The target was a DUF4348 domain-containing protein from Chitinophaga, possibly a single domain of it. The site combined exposed leucines with acidic side chains, spread over strands, loops and helices.

Target sequence: MKCGLLSLFLCLLLLGGKAQMPDEPALKEFEAFWKKLYTAIIKKDYSAVSQYIEFPLVVKENLADTSVQIIHKEEFSKFFNIYLALPTAETFPNKYELLRARKSLTDDDLALLSDDSATIGDFEFQKIDGEWKLVYLYATDAPSAIF

Starting minibinder, 81 residues: SKRAKVRERLILLARRAPRMTKEDVDRLADRVMELREEYPDDEEFAEEAAAEIRDLAERTGLKDQDFAERIIALVVKALTQ

Modelled complex:
């Protein structure tokens, strides 16, 4: 068994969900960011939502398809309104209702949170110049299964 | 189902691996479920699953190894709890 380094990393990951979490101030900062963004999304205040976006926003609709959509700021409100109307799994009629049902961060969300990166459902975030921003959006049927 | 949770986590990985397809995800999910049966011991299962997930991620262009390790941990957690 010459996979000792691998086993050590896996043991740390299995034992220490807390060891992967950012410190408390960083966690509170992300939670505050998410609350502001979530609130803006639920109100459909697309001007406010756009302030949390790193433009141009990259949108990927299919795995392994090299094509992506590039969404510039002036297109964002129209695009995001369409995104929120997209269908999901049978439990929720669309992305808007799916997001409305999942206000709070889950343990799995926290497991993927680092000092400068986060993944929540279809959304990928990065901390850029000290500010959290949405950098990628994955608008696929698969994301409904993730929730 | 546990397979559904495994697949769900592997989709997150595939989003960051430019060449990983839905078919790749489905095959890997099936393979991980087979490994759980082949290796009843949690640590042995974790090592074998991690190796296969890591291999596919590398072959399909994933660059963020820390993210890959976090996904592996979530996949292993789904099958060992």
């Amino acid at each position: 068994m010459k996979c000792g380094l691998l086993s050590l990393f896996l043991c740390l990951l299995l034992l220490g969900g807390k060891a992967q979490m950012p410190d408390e101030p960083a966690l509170k900062e992300f939670e505050a960011f998410w609350k502001k963004l979530y609130t803006a999304i639920i109100k459909k205040d697309y001007s406010a939502v756009s302030q949390y976006i790193e433009f141009p926003l990259v949108v990927k609709e299919n795995l392994a398809d090299t094509s992506v959509q590039i969404i510039h700021k002036e297109e964002f409100s129209k695009f995001f309104n369409i995104y929120l109307a997209l269908p999901t799994a049978e439990t929720f009629p669309n992305k808007y209702e799916l997001l409305r049902a999942r206000k709070s961060l889950t343990d799995d969300d926290l497991a993927l949170l680092s000092d400068d990166s986060a993944t929540i459902g279809d959304f990928e975030f990065q901390k850029i110049d000290g500010e959290w921003k949405l950098v990628y959006l994955y608008a696929t049927d698969a994301p409904s299964a993730i929730f | 189902s546990k397979r559904a949770k495994v697949r769900e986590r592997l989709i997150l990985l595939a989003r960051r691996a430019p060449r990983m397809t839905k078919e790749d995800v489905d095959r890997l999910a099936d393979r991980v479920m087979e490994l759980r049966e082949e290796y009843p011991d949690d640590e042995e299962f974790a090592e074998e699953a991690a190796a296969e997930i890591r291999d596919l991620a590398e072959r399909t262009g994933l660059k963020d190894q820390d993210f890959a390790e976090r996904i592996i941990a979530l996949v292993v957690k789904a099958l060992t709890q």

Binder helix 1 presented Arg9, Arg15 and Arg16 to the target's Asp108, Asp122 and Glu124, while helix 4 lay against target Leu112. All structures and outcomes were computed rather than measured, with a model's assessment of the interface standing in for binding. Each variant was compared with the reference, the best design up to that point.

## Round 1

E8L, E43N and E69K replaced three binder glutamates. Glu8 had no lasting target contact, while Glu43 and Glu69 grazed target Ser7 and Leu13, respectively. The variant scored below the starting design, which remained the reference. Leu8 reached target Ala145 and Lys69 brushed target Leu12 and Leu15, but the binder shifted and its Arg70 lost a hydrogen bond to the target's Leu113 backbone, perhaps outweighing those gains.

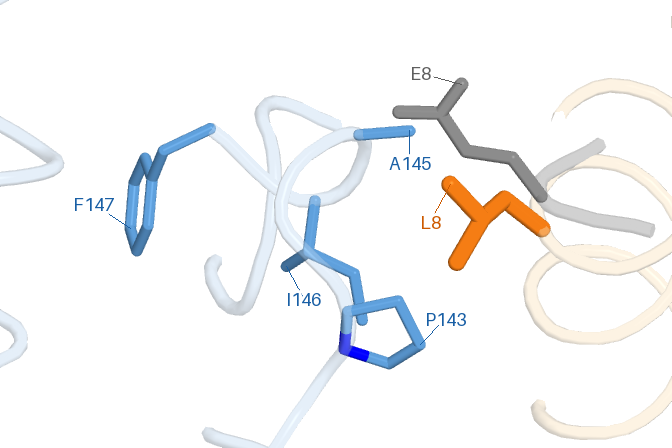
E8L near target Ala145 and Ile146, with the old side chain gray, the new one orange and target residues blue. Each close-up shows one of several predicted models, with close polar atoms joined by dashes; some don't hold up in repeat predictions, and the text doesn't count them.

## Round 2

Next came E8P, A73V and V76I. Of the old residues, only Ala73 touched the target, at Leu13. The combination was predicted to be beneficial and became the reference. In an altered pose, Val73 kept that contact, Ile76 met target Phe9, and binder Glu43 reached target Leu6, while Pro8 had no steady partner. Added nonpolar contact may have helped, though no single substitution could be credited.

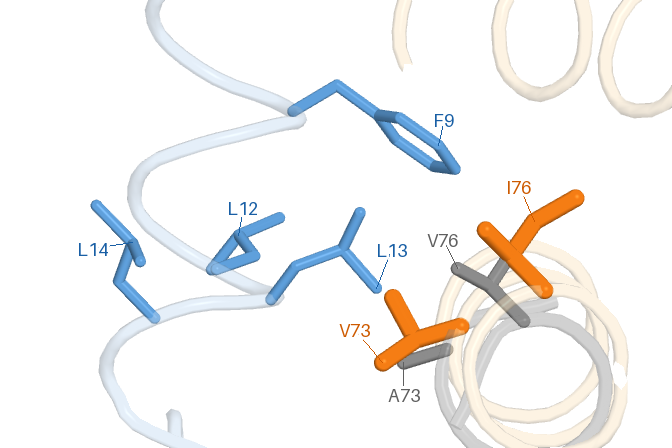
A73V and V76I with target Phe9, Leu12, Leu13 and Leu14.

## Round 3

R19Q changed a loop arginine that skimmed target Ala64, and A68L enlarged a helix 4 residue with no target partner. Predicted binding was much weaker. Neither new side chain engaged the target, the binder moved, and its Glu43 and Val73 lost their contacts with target Leu6 and Leu13. The effect may have been indirect, through the binder's own shape.

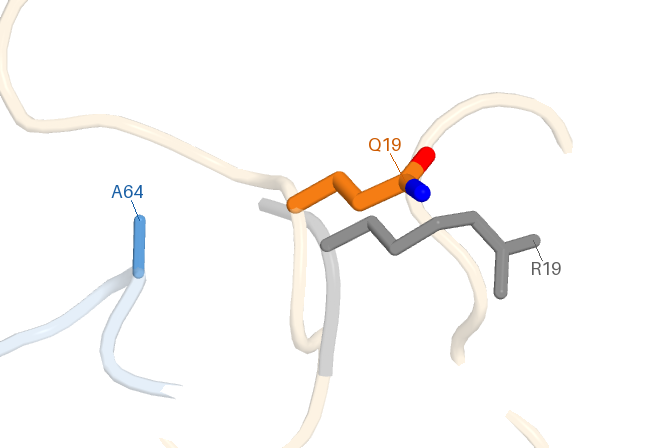
R19Q beside target Ala64.

## Round 4

R16S, R19Y and F67L were combined. Arg16 had hydrogen-bonded to target Thr119 and formed a salt bridge with target Glu124, Arg19 lay lightly on target Ala64, and Phe67 rested against target Leu112. This variant scored far below the reference, and the model could not place it reliably. Serine is too short and lacks the charge to preserve the salt bridge, which was one plausible cause.

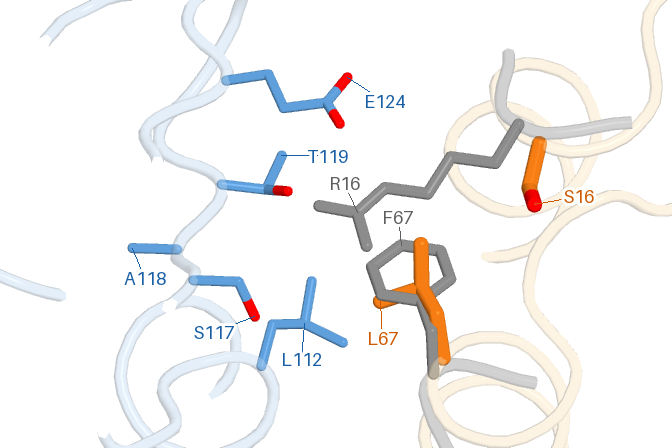
R16S and F67L with target Leu112, Thr119 and Glu124.

## Round 5

F67Y, E69I and I72R all fell in helix 4, where Phe67 contacted target Leu112 and the other two had no persistent partners. The set was predicted to be strongly deleterious, leaving the binding mode uncertain. A hydroxyl beside the target leucine, or a charge replacing a nonpolar binder residue, might have been poorly accommodated.

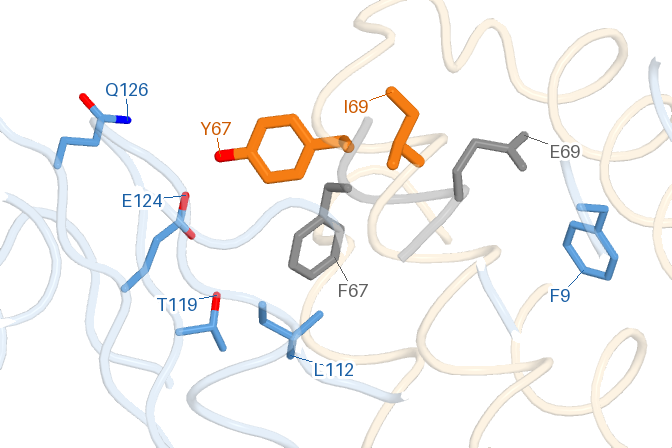
F67Y and E69I, overlaid on the reference pose, with target Phe9, Leu112 and Thr119.

## Round 6

A14I and A50I enlarged two binder alanines that sat against target Leu63 and Phe9, respectively. The pair scored well below the reference and gave no dependable complex. An alanine already in contact can mark a close approach, so a branched replacement may have found too little room at either site.

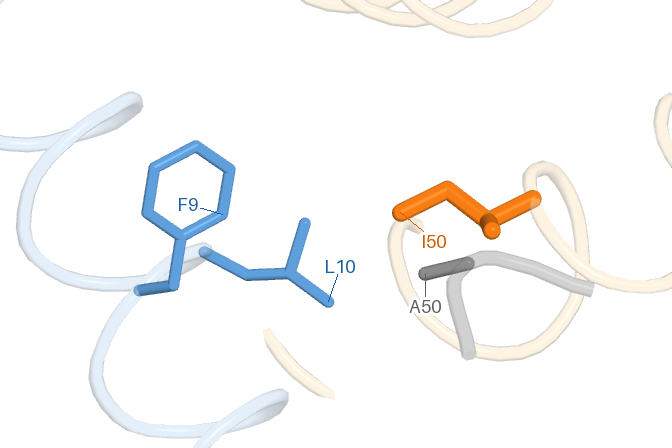
A50I near target Phe9 and Leu10.

## Round 7

This round brought I11V, R15G and R19H. Ile11 grazed target Leu63 and Asp141, and Arg19 grazed target Ala64. Arg15 paired with target Asp122, hydrogen-bonded to the target's Gly121 backbone and lay against its Tyr138. The variant was predicted to bind far more weakly, with no well-defined placement. Glycine removed the side chain behind all three interactions and tends to destabilize helices, making it the likeliest suspect.

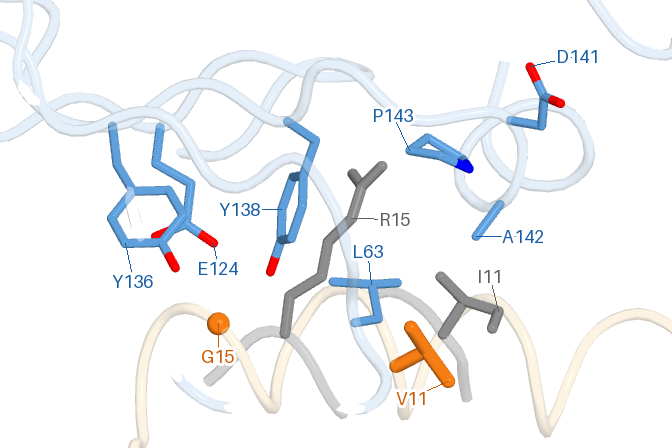
R15G and I11V with target Leu63, Tyr138 and Asp141.

## Round 8

M20L and K22H altered the binder's loop and the start of helix 2. Both old residues lightly touched target Leu63, and Met20 also brushed target Ala64. The result fell far below the reference and could not be positioned with confidence. Such marginal contacts did not explain so large a drop.

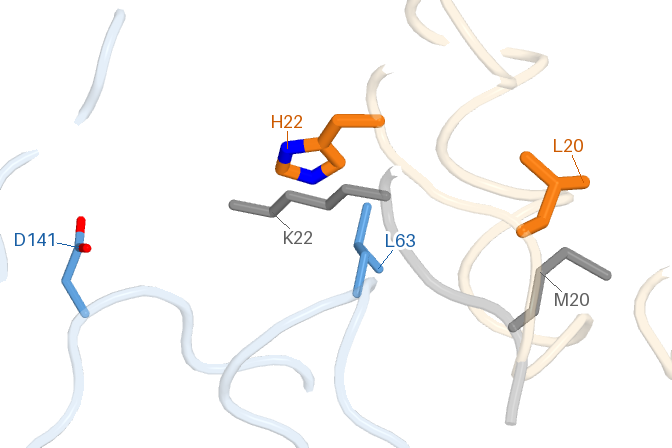
K22H and M20L near target Leu63 and Asp141.

## Round 9

A14L, E43D and E47Y were tried together. Ala14 abutted target Leu63, Glu43 lay along target Leu6 and Leu10, and Glu47 just reached target Leu6. The prediction was strongly deleterious, and the pose was unresolved. As in round 6, a larger residue at binder position 14 may have crowded the target leucine, although both variants carried other changes.

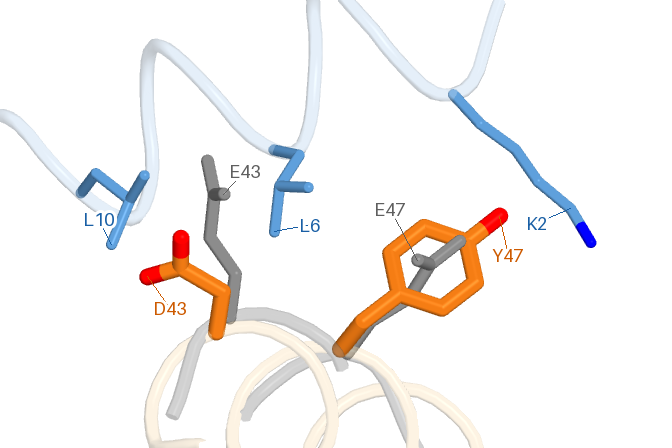
E43D and E47Y, overlaid on the reference pose, with target Lys2, Leu6 and Leu10.

## Round 10

E43V accompanied R70W. Glu43 contacted target Leu6 and Leu10, while Arg70 leaned on target Gln20 and Leu112 and hydrogen-bonded to the target backbone at Gln20, Ala111 and Leu113. The variant scored far below the reference, without a trustworthy pose. Arginine can donate hydrogen bonds to several carbonyls at once, a role that tryptophan probably could not fill.

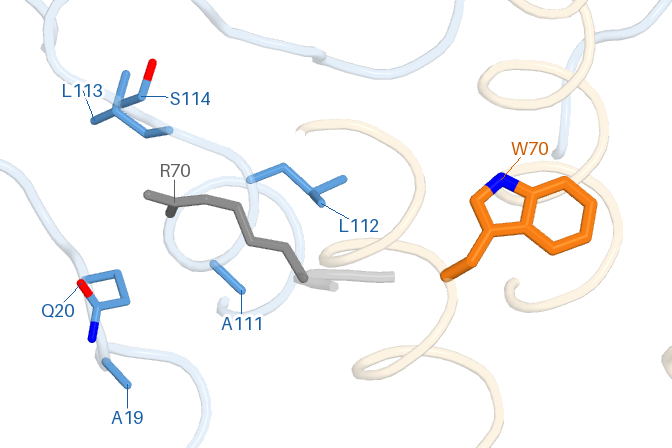
R70W, overlaid on the reference pose, with target Gln20, Ala111, Leu112 and Leu113.

## Round 11

F67L and E69K reappeared as a pair, with Phe67 starting against target Leu112 and Glu69 free of steady contacts. Much weaker binding was predicted. Leu67 still met target Leu112, Lys69 brushed target Leu13 and Leu14, and binder Val73 gained target Leu14. However, the pose moved, separating binder Glu43 from target Leu6 and breaking binder Arg70's hydrogen bond to target Ala111. As in round 1, E69K coincided with a lost Arg70 bond, suggesting that the seating of helix 4 mattered.

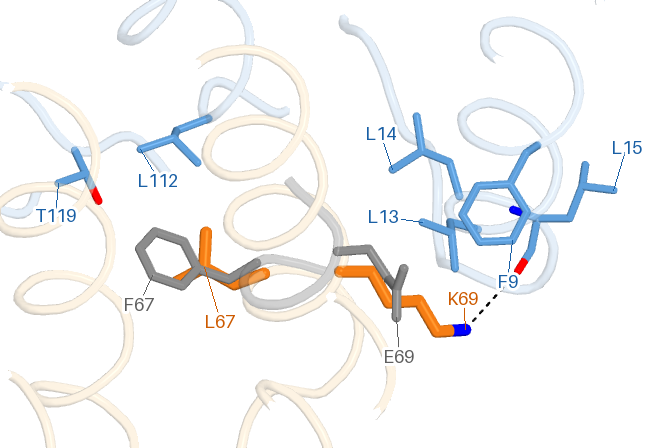
F67L and E69K with target Leu13, Leu14 and Leu112.

## Round 12

R15A and R16W were joined by I72E. Between them, the two arginines engaged target Thr119, Gly121, Asp122, Glu124 and Tyr138, whereas Ile72 had no target partner. The variant ranked far below the reference, and no convincing complex emerged. Removing two positive charges while adding a negative one probably suited this acidic surface poorly.

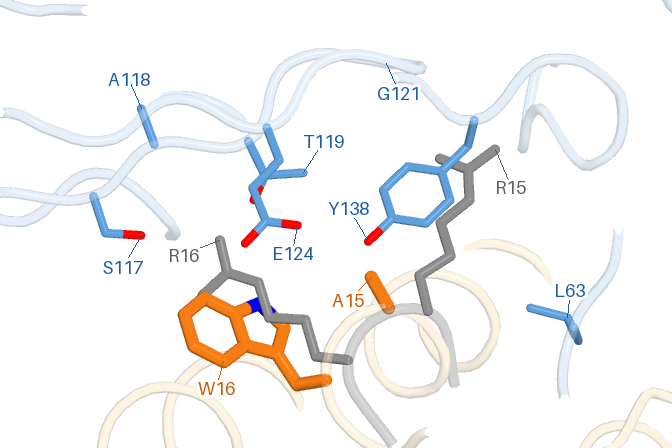
R15A and R16W, overlaid on the reference pose, with target Thr119, Glu124 and Tyr138.

## Round 13

L12N replaced a leucine that skimmed target Leu112, Thr119 and Gly121, and E47M a glutamate that grazed target Leu6. This design was predicted to bind more tightly and took over as the reference. Asn12 kept the same light contacts, and Met47 settled against target Phe9. Binder Asp66 gained target Ala19 and binder Val73 gained target Leu10 and Leu14, although binder Arg70 stopped leaning on target Gln20. Methionine plausibly suited the aromatic ring, and asparagine its partly polar surroundings, but their contributions were not separated.

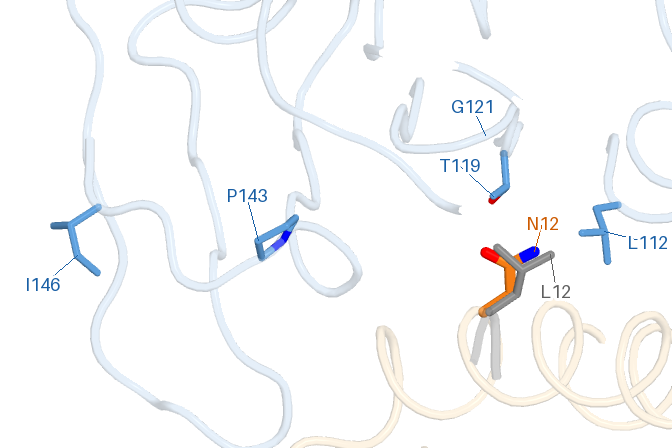
L12N with target Leu112, Thr119 and Gly121.

## Round 14

D66E lengthened a side chain touching target Ala19, and I71V shortened one touching target Leu112. Though chemically conservative, the pair was predicted to be highly deleterious and left the placement in doubt. Losing a single carbon at binder position 71 may have loosened the fit around the target leucine, but D66E could also have been responsible.

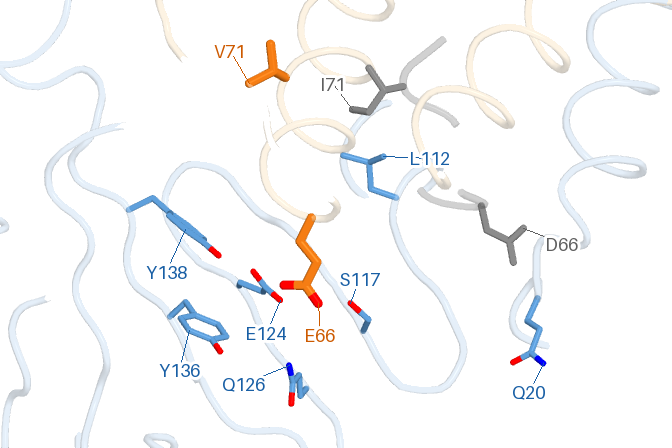
D66E and I71V, overlaid on the reference pose, with target Gln20, Leu112 and Glu124.

## Round 15

D42E was paired with V73A, which restored the original alanine. Asp42 had contacted target Leu6, and Val73 target Leu10, Leu13 and Leu14. The variant scored above the reference and replaced it. Neither new residue held a target contact, and binder Asp66 lost target Ala19 while binder Ile76 and Lys77 lost target Leu10. The contacts did not explain the gain, but they suggested that gripping the target's leucine-rich N-terminal stretch was dispensable.

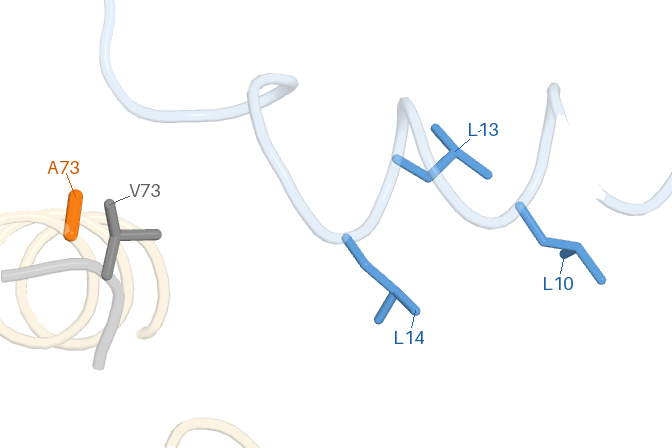
V73A beside target Leu10, Leu13 and Leu14.

## Round 16

R70V and K77N came next. Arg70 made its three backbone hydrogen bonds and rested on target Ala19 and Leu112, while Lys77 had no stable partner. Predicted binding weakened sharply, and the model settled on no credible pose. A valine side chain cannot donate hydrogen bonds, so this result, like round 10, pointed to a need for arginine.

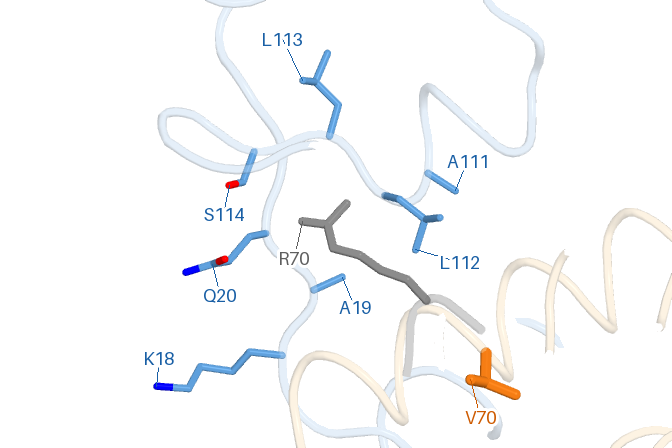
R70V with target Gln20, Ala111, Leu112 and Leu113.

## Round 17

R15L was combined with L74Y. Arg15 bridged to target Asp122, lay on target Tyr138 and hydrogen-bonded to the target's Gly121 and Tyr138 backbone. Leu74 nestled against target Asp108, Ala111 and Leu112. The variant scored far below the reference, its position unreliable. Like glycine and alanine before it, leucine could not supply Arg15's polar interactions, and tyrosine may have been too bulky at position 74.

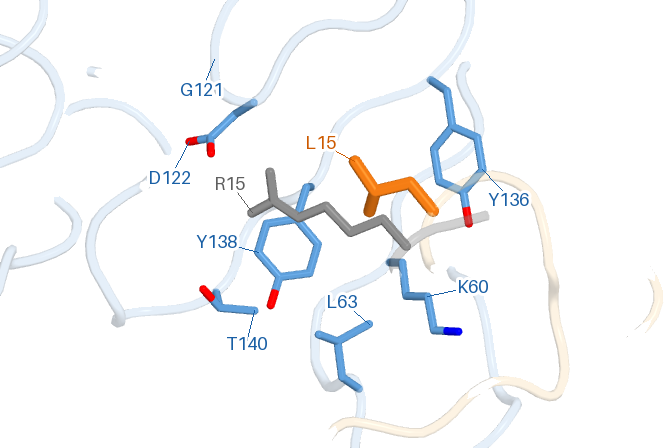
R15L with target Gly121, Asp122 and Tyr138.

## The final design and what the target favors

The best design came from round 15 and carried E8P, L12N, D42E, E47M and V76I. It scored far above the start, with a confidently predicted interface.

Final sequence: SKRAKVRPRLINLARRAPRMTKEDVDRLADRVMELREEYPDEEEFAMEAAAEIRDLAERTGLKDQDFAERIIALVIKALTQ

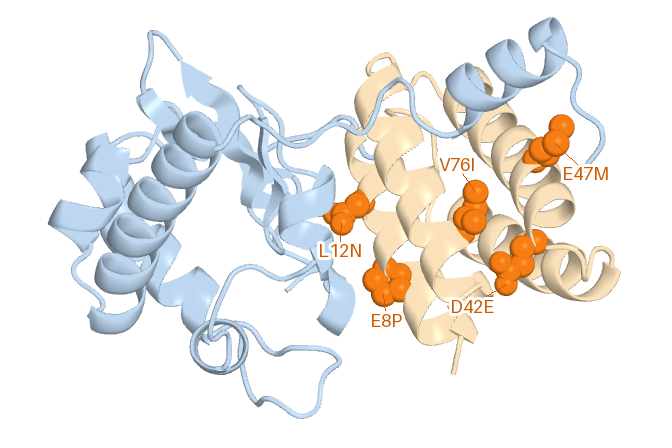
The final complex, with the target pale blue, the binder pale orange and the side chains that differ from the start as orange spheres.

The predictions favored arginines facing the target's acids and exposed backbone. Binder Arg15 served target Asp122, Gly121 and Tyr138, Arg16 served target Glu124 and Thr119, and Arg70 bonded to the target backbone at Gln20, Ala111 and Leu113. Further salt bridges joined binder Arg9 to target Asp108 and binder Lys22 to target Asp141.

The favored nonpolar contacts were Phe67, Ile71 and Leu74 of the binder around target Leu112, and a small Ala14 against target Leu63. At the edges, binder Pro8 met target Ala145 and binder Thr21 met target Ala64.

The predictions argued against replacing Arg15, Arg16 or Arg70, enlarging Ala14, or resizing the side chains around target Leu112. Every variant that changed binder Arg19 also fared badly, despite its slight contact. These remained inferences, since substitutions always came in groups. Extra contact with the target's N-terminal leucines was an unreliable guide, and the best design did without it.